The target is a toxin of the RelE/ParE family, from a type II toxin-antitoxin system of the Erythrobacter/Porphyrobacter group. Its binding site spans two helices and the neighbouring strands, combining a hydrophobic patch with acidic and basic side chains.

Target sequence: MTAATRYSQAARGDLLDIWLHIAADDVTAADNQLGRLEAAVTRLRDFPDIGHHREDAGRSLRVLLQDSFLIIYRHEPDAGVVTIERIVHGSRNLTAIFDA

The starting design is a minibinder of 73 residues: SAFLFLAFARRMLKENGLPASDYKVREALAELIKEIKEEEDDDEDDDADEINSPRFQKLKKRLKKIIKKIKAQ

Predicted complex (target, then binder):
């Protein structure tokens, strides 16, 4: 049974941000990256538990690596829903962002 | 899907000759990204009738306004 997908507004912004960052230099590379991310999310609909389980903020999150990007999501098996919470570059350090 | 709006945005920029390398384009899209991230989440499934959703229609209108503004400059 294929899971339904939802995106947080933060994740929707992340997708556009990723495309914009890459497309400034290479639109074809940007489009290709987004296509691979879309394929990865499609896999999560069929195989929602393949991401590495991670505790965060008292609730389980899962993380799937696609190229250099981390797809941060939740799976609610009883509801049959996968919620994409964030899509961020794997080199991103949230602590460094706050310290800068 | 969230990828549907992105596909729409890419098409609109291409059709209007607005490359992502253009400073005005980048600045306007960065502002749109900020606004999207600040909006409240909803409980609508992504694969439902996304094109007709209030969220998609609102974003579509914003994008069209941005494109008009850039082209008027």

All structures and binding outcomes described here are computed predictions, not measurements.

The binder's first helix lays Phe3 and Leu6 against the target's hydrophobic patch, which includes Leu15, Leu16, Trp19 and Leu34. Its second helix follows the target helix bearing Gly13 and Asp14, and an acidic loop runs beside the target strand around Arg6. Each variant alters the template, meaning the best binder so far.

Ala20Trp, in the loop after the first helix, comes with Arg26Ala in the second helix, and predicted affinity decreases sharply. In the template, Ala20 rests on target Trp19 and Ala23, and Arg26 on target Ala24. The variant has no reliable placement. The indole may be too bulky here, though the lost arginine contact could also matter.

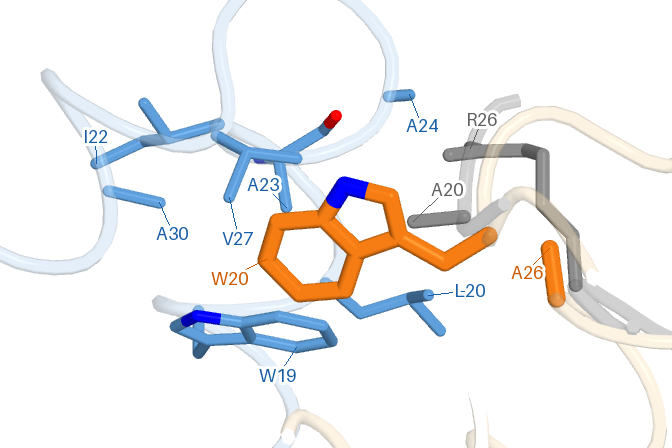
Ala20Trp and Arg26Ala overlaid on the template pose, with old side chains gray, new ones orange, and target residues, including Trp19, Ala23 and Ala24, blue. Each close-up shows one of several predicted models, with close polar atoms joined by dashes; some don't hold up in repeat predictions, and the text doesn't count them.

Phe3Leu in the first helix and Glu39Asp in the acidic loop bring a large predicted loss. The binder's Phe3 ring lies among target Tyr7, Leu15, Leu34, Leu37 and Glu38, while its Glu39 hydrogen-bonds to target Gln9. Both replacements are smaller, and no dependable complex emerges. Leucine plausibly underfills the ring's space.

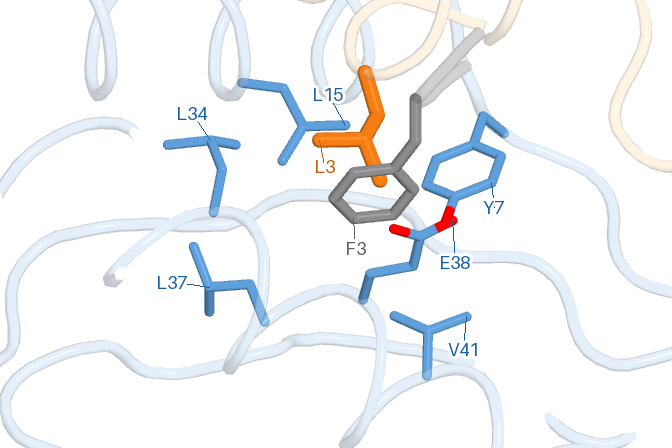
Phe3Leu overlaid on the template pose among target Tyr7, Leu15, Leu34 and Leu37.

With Ala2Met and Phe3Tyr, both in the first helix, the variant ranks far lower. The binder adopts a different pose: Met2 only grazes target Ala24, where alanine met target Tyr7 and Arg12, and Tyr3 finds no lasting partner. Either added bulk or a hydroxyl on a nonpolar surface could displace the helix.

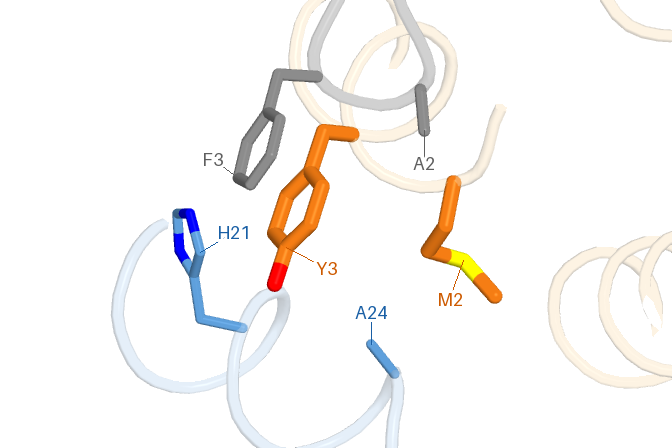
Phe3Tyr and Ala2Met, with the old binder laid onto the new pose and target His21 and Ala24 drawn.

Glu39Ala together with Arg55Asp, in the third helix, is predicted to be harmful. Alanine still touches target Gln9 but loses the hydrogen bond, and the binder's Asp46 loses its backbone bond to target Thr5. Arg55 lay against target Arg12 despite their like charges; aspartate, though complementary in charge, makes no stable contact, perhaps for lack of reach.

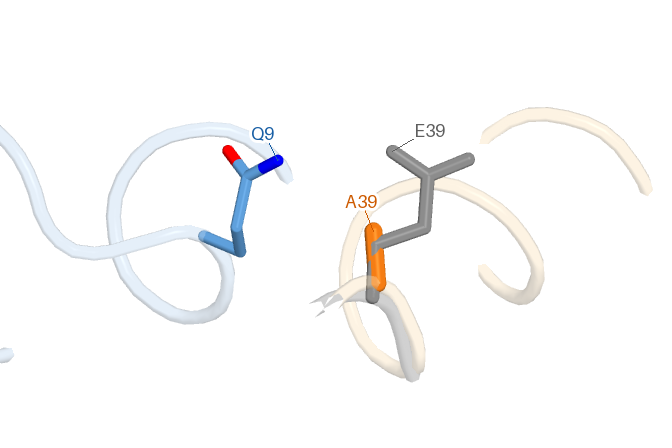
Glu39Ala beside target Gln9.

Pairing Phe3Met with the loop change Glu50Lys decreases predicted affinity greatly. Of the ring's target partners, methionine keeps only Leu34 and Glu38, and lysine forfeits the salt bridge to target Arg12. The binder's Leu6 and Leu13 also shed contacts, suggesting a less well seated first helix.

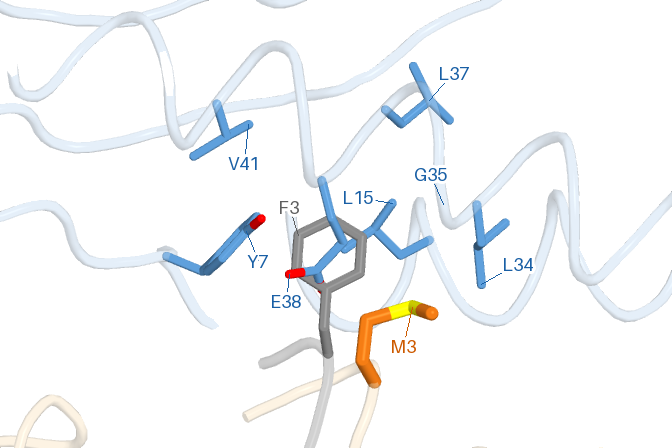
Phe3Met with target Tyr7, Leu15, Leu34 and Glu38.

Lys37Arg in the second helix and Asp45Ile in the acidic loop give a predicted gain. Arginine keeps lysine's salt bridge to target Asp14 and adds one to Asp17, as its broad guanidinium group allows. Isoleucine trades a salt bridge with target Arg6 for packing against that residue and Val81, while still touching Ala4. Either change could be responsible, and both enter the template.

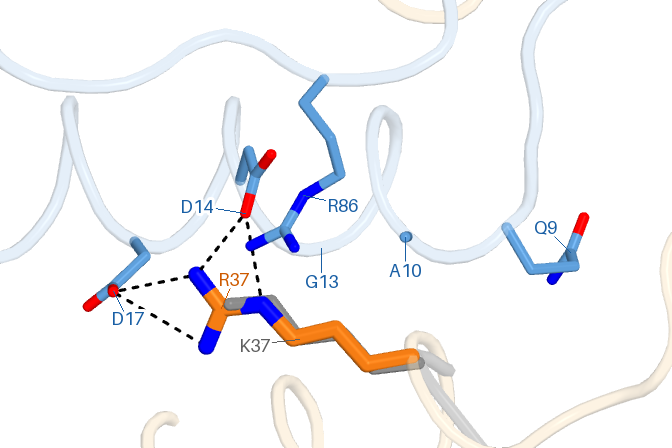
Lys37Arg with target Ala10, Gly13, Asp14 and Asp17.

The first-helix changes Phe5Asp and Arg10Trp rank far lower. In the template, Phe5 only brushes target Leu16, but Arg10 lies on target Trp19 and pairs with Asp31. The variant cannot be placed with confidence. Tryptophan cannot replace that salt bridge, and aspartate puts a charge near a hydrophobic surface, so both may contribute.

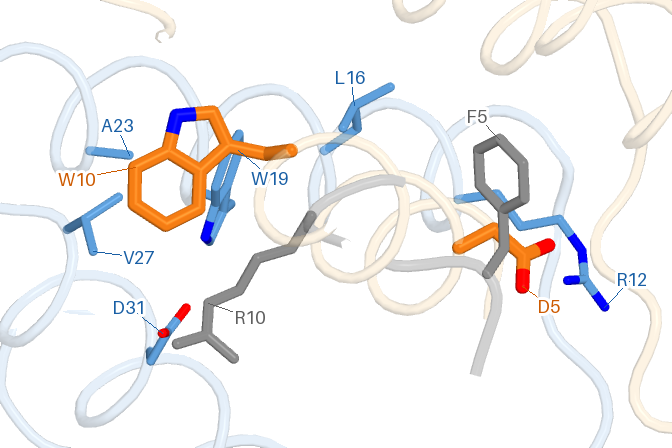
Arg10Trp and Phe5Asp overlaid on the template pose near target Leu16, Trp19 and Asp31.

Leu32Trp, in the second helix, and Glu39Leu produce a predicted loss. Tryptophan makes less contact with target Leu16 than the smaller leucine did, and the binder's Leu39 touches target Gln9 without a hydrogen bond. Its Arg37 gains hydrogen bonds to the target backbone while its Phe3 and Ile36 lose contacts, apparently an unfavourable exchange.

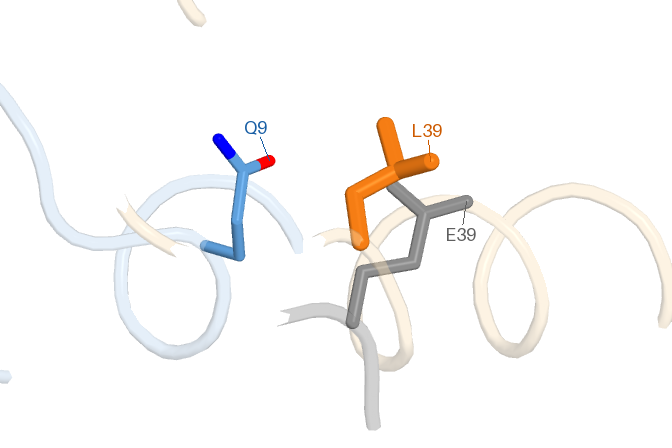
Glu39Leu beside target Gln9.

For the loop changes Ala20Tyr and Asp43Gln, predicted affinity decreases steeply. The template's Asp43 scarcely meets target Arg6, whereas its Ala20 sits against target Trp19 and Ala23. No trustworthy pose remains to inspect, but the result agrees with the earlier suggestion that a large aromatic crowds position 20.

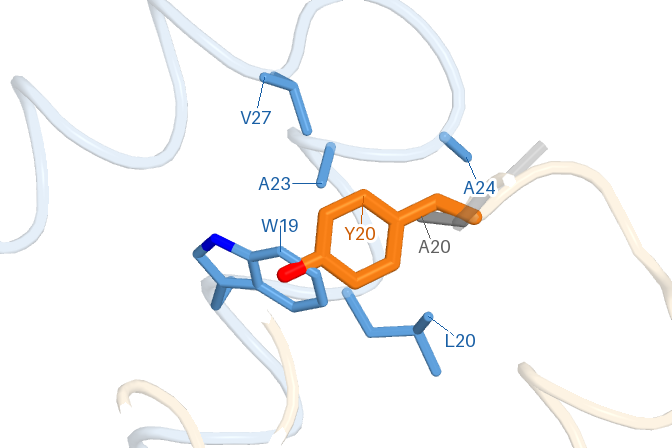
Ala20Tyr overlaid on the template pose near target Trp19, Ala23 and Val27.

Ala2Val with Arg37Leu is predicted to be very harmful. Leucine cannot reproduce arginine's salt bridges to target Asp14 and Asp17, and valine adds a branch where alanine fits against target Tyr7 and Arg12. The binder's placement becomes uncertain, so these remain possible causes only.

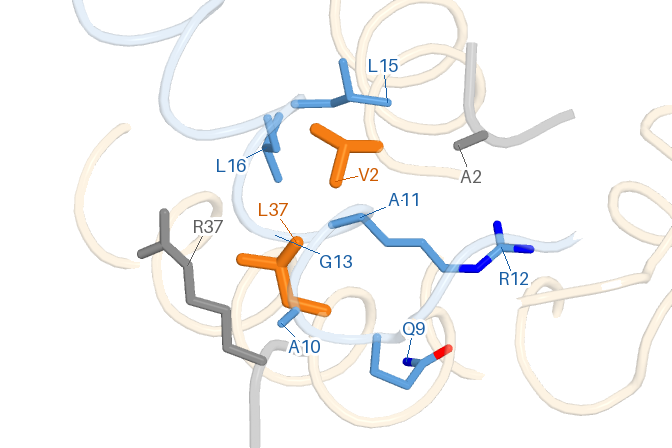
Arg37Leu and Ala2Val overlaid on the template pose near target Ala10, Arg12 and Gly13.

Ala30Tyr and Arg37His, both in the second helix, lead to a large predicted loss. The template's Ala30 hardly reaches target Leu20, and without a credible pose the effect of tyrosine is unclear. Histidine, shorter than arginine and mostly neutral, is probably a poor partner for target Asp14 and Asp17.

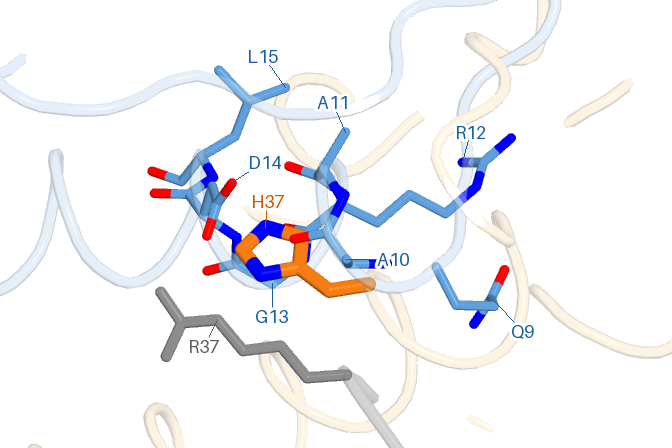
Arg37His overlaid on the template pose near target Ala10, Gly13 and Asp14.

With Leu6Val in the first helix and Ala20Pro in the following loop, predicted affinity increases. Valine keeps target Leu15 and Leu16 and exchanges Leu34 for Trp19. Proline retains target Trp19 and Ala23 and adds Val27, while the binder's Phe3 now reaches target Val41. These compact side chains may let the helix settle more snugly, and proline may also stiffen the loop. Their effects cannot be separated, and both join the template.

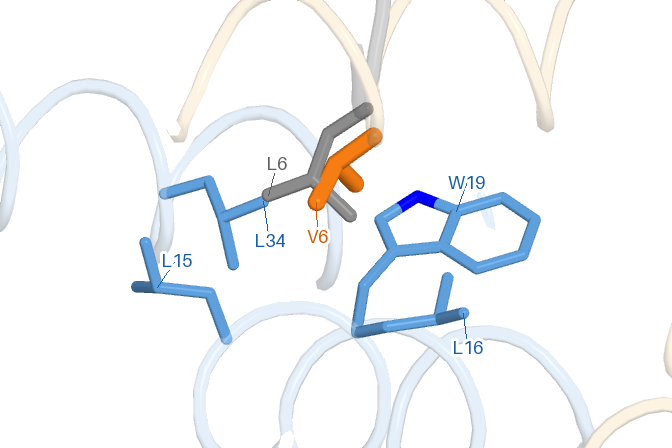
Leu6Val among target Leu15, Leu16, Trp19 and Leu34.

Val6Phe and the loop change Ser21Tyr rank far lower. Phenylalanine touches only target Leu34, giving up Leu15, Leu16 and Trp19, whereas tyrosine keeps serine's contact with target Ala24. The binder's Phe3 and Ile36 also lose contacts, as might happen if a ring at position 6 props the surfaces apart.

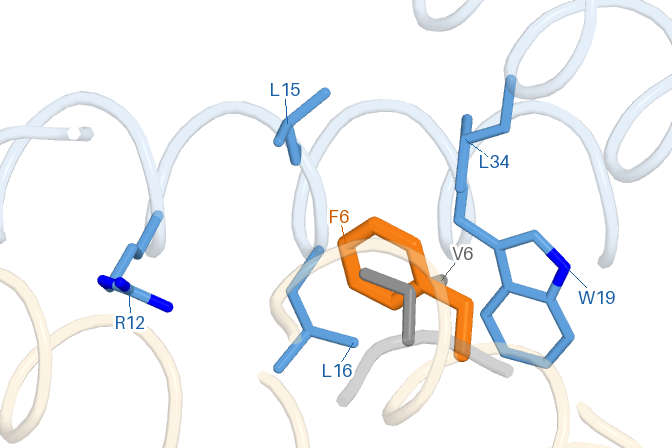
Val6Phe with target Leu15, Leu16, Trp19 and Leu34.

Leu13Ile, in the first helix, combined with Arg55Tyr decreases predicted affinity. Isoleucine still meets target Trp19, and tyrosine still meets target Arg12, now without charge repulsion. These contacts do not explain the loss. Elsewhere the binder's Asp42 gains a salt bridge to target Arg12, but its Ala2, Ser21 and Ile45 lose packing, which may matter more.

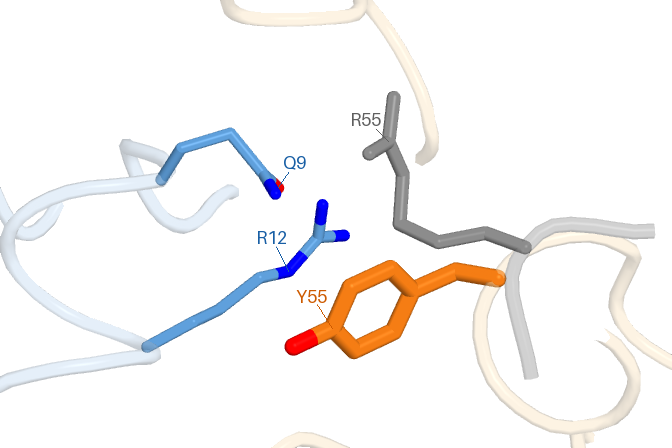
Arg55Tyr beside target Gln9 and Arg12.

The second-helix changes Ile36Thr and Arg37Glu cause a large predicted loss. Threonine keeps target Arg12 but loses Gly13 and the backbone hydrogen bond to Gln9. Glutamate replaces the salt bridges with a negative charge close to target Asp14. Like the leucine and histidine variants, this points to a preference for a cation at position 37.

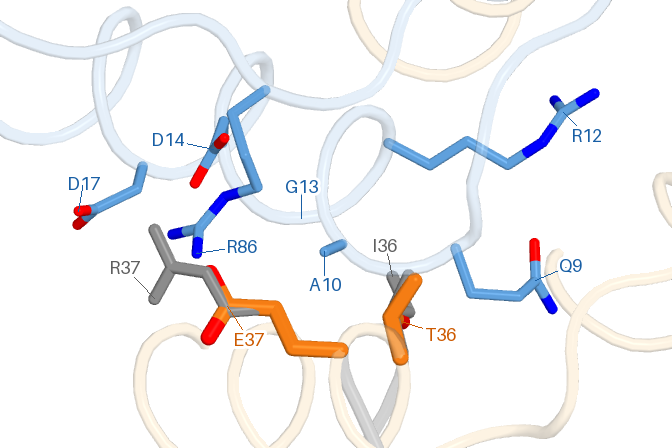
Arg37Glu and Ile36Thr with target Gln9, Gly13, Asp14 and Asp17.

Leu29Asn in the second helix and Glu40Arg in the acidic loop are predicted to be strongly harmful. Position 29 still touches target Leu20, and position 40 still only skims target Gln9. A polar amide likely suits that leucine poorly. The binder also loses the contact of Phe3 with target Val41 and the backbone bond of Asp43 to target Arg6.

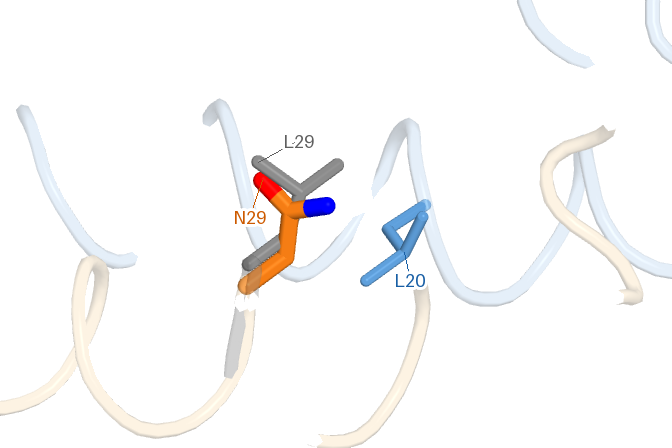
Leu29Asn beside target Leu20.

A variant carrying Pro20Trp and Ile36Ser ranks much lower. Tryptophan meets target Trp19 and Leu20 but leaves Ala23 and Val27. Serine hydrogen-bonds to the target backbone at Gln9 and Gly13, without isoleucine's packing. The binder's Phe3, Val6 and Leu13 all lose contacts, consistent with bulk at position 20 disturbing the first helix.

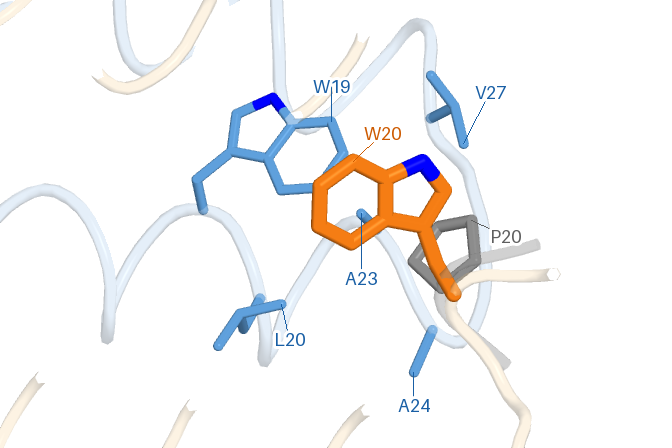
Pro20Trp with target Trp19, Leu20, Ala23 and Val27.

Glu39Gly and Ile45Tyr, both in the acidic loop, leave predicted affinity about unchanged. Tyrosine covers target Ala4, Arg6 and Val81 as isoleucine did. Glycine loses the hydrogen bond to target Gln9, and the binder's Asp43 and Asp46 lose polar links to target Arg6 and Arg12. Those bonds may be dispensable, or tyrosine may compensate for them. Neither change is carried forward.

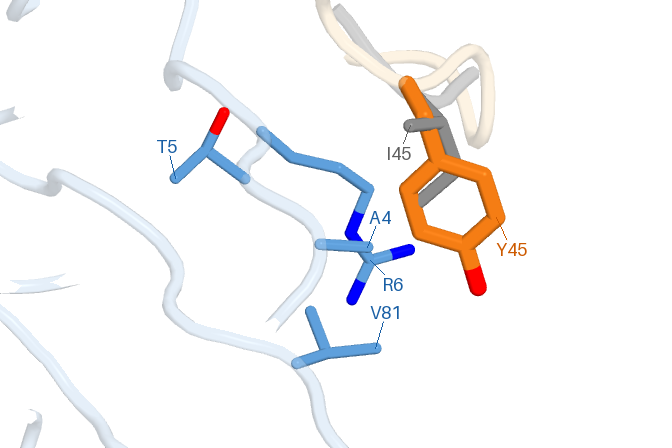
Ile45Tyr with target Ala4, Thr5, Arg6 and Val81.

The loop changes Ser21Val and Asp46His bring a large predicted loss. In the template, Ser21 touches target Ala24, while Asp46 pairs its backbone with target Thr5, rests on Tyr7 and forms a salt bridge with Arg12. The variant has no convincing pose. Losing the acid or altering either loop's shape could account for this.

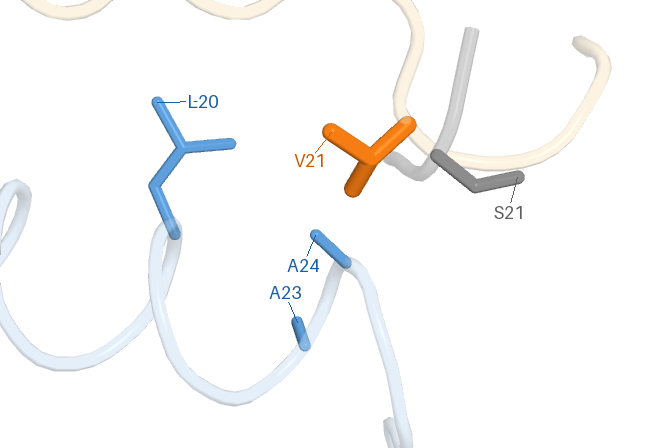
Ser21Val overlaid on the template pose near target Leu20, Ala23 and Ala24.

The best design overall carries Leu6Val, Ala20Pro, Lys37Arg and Asp45Ile. It ranks higher than the start, and its interface is predicted with confidence.

Final sequence: SAFLFVAFARRMLKENGLPPSDYKVREALAELIKEIREEEDDDEIDDADEINSPRFQKLKKRLKKIIKKIKAQ

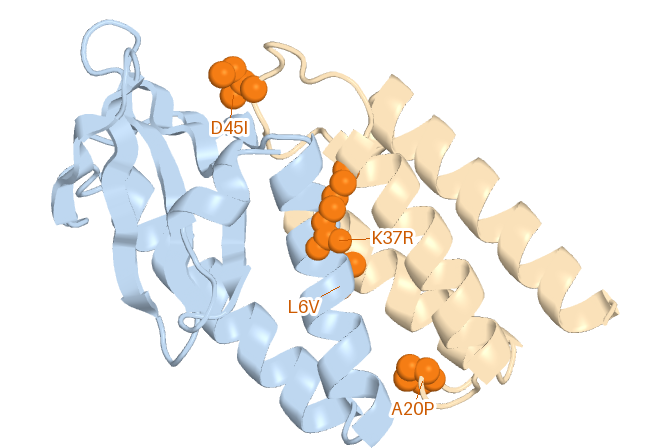
The whole final complex, with the target pale blue, the binder pale orange and the side chains that differ from the start as orange spheres.

Because all changes come in pairs, preferences at single positions are inferences. On the target's hydrophobic patch, the predictions favour phenylalanine at binder position 3 supported by compact residues: alanine at 2, valine at 6 and proline at 20. They favour arginine at 10, facing target Trp19 and Asp31, and at 37, bridging target Asp14 and Asp17. Aliphatic side chains suit binder positions 29 and 36. In the acidic loop, position 45 accepts isoleucine or tyrosine, and the binder's Asp46 and Glu50 are best kept near target Arg12, while the hydrogen bond from its Glu39 appears less essential.

The predictions disfavour replacing the binder's Phe3 even with similar residues, placing large aromatics at 6 or 20, making 29 or 36 polar, and removing the positive charge at 10 or 37. Overall, they favour a binder that fits the nonpolar surface closely without overfilling it and meets the target's aspartates with long, positively charged side chains.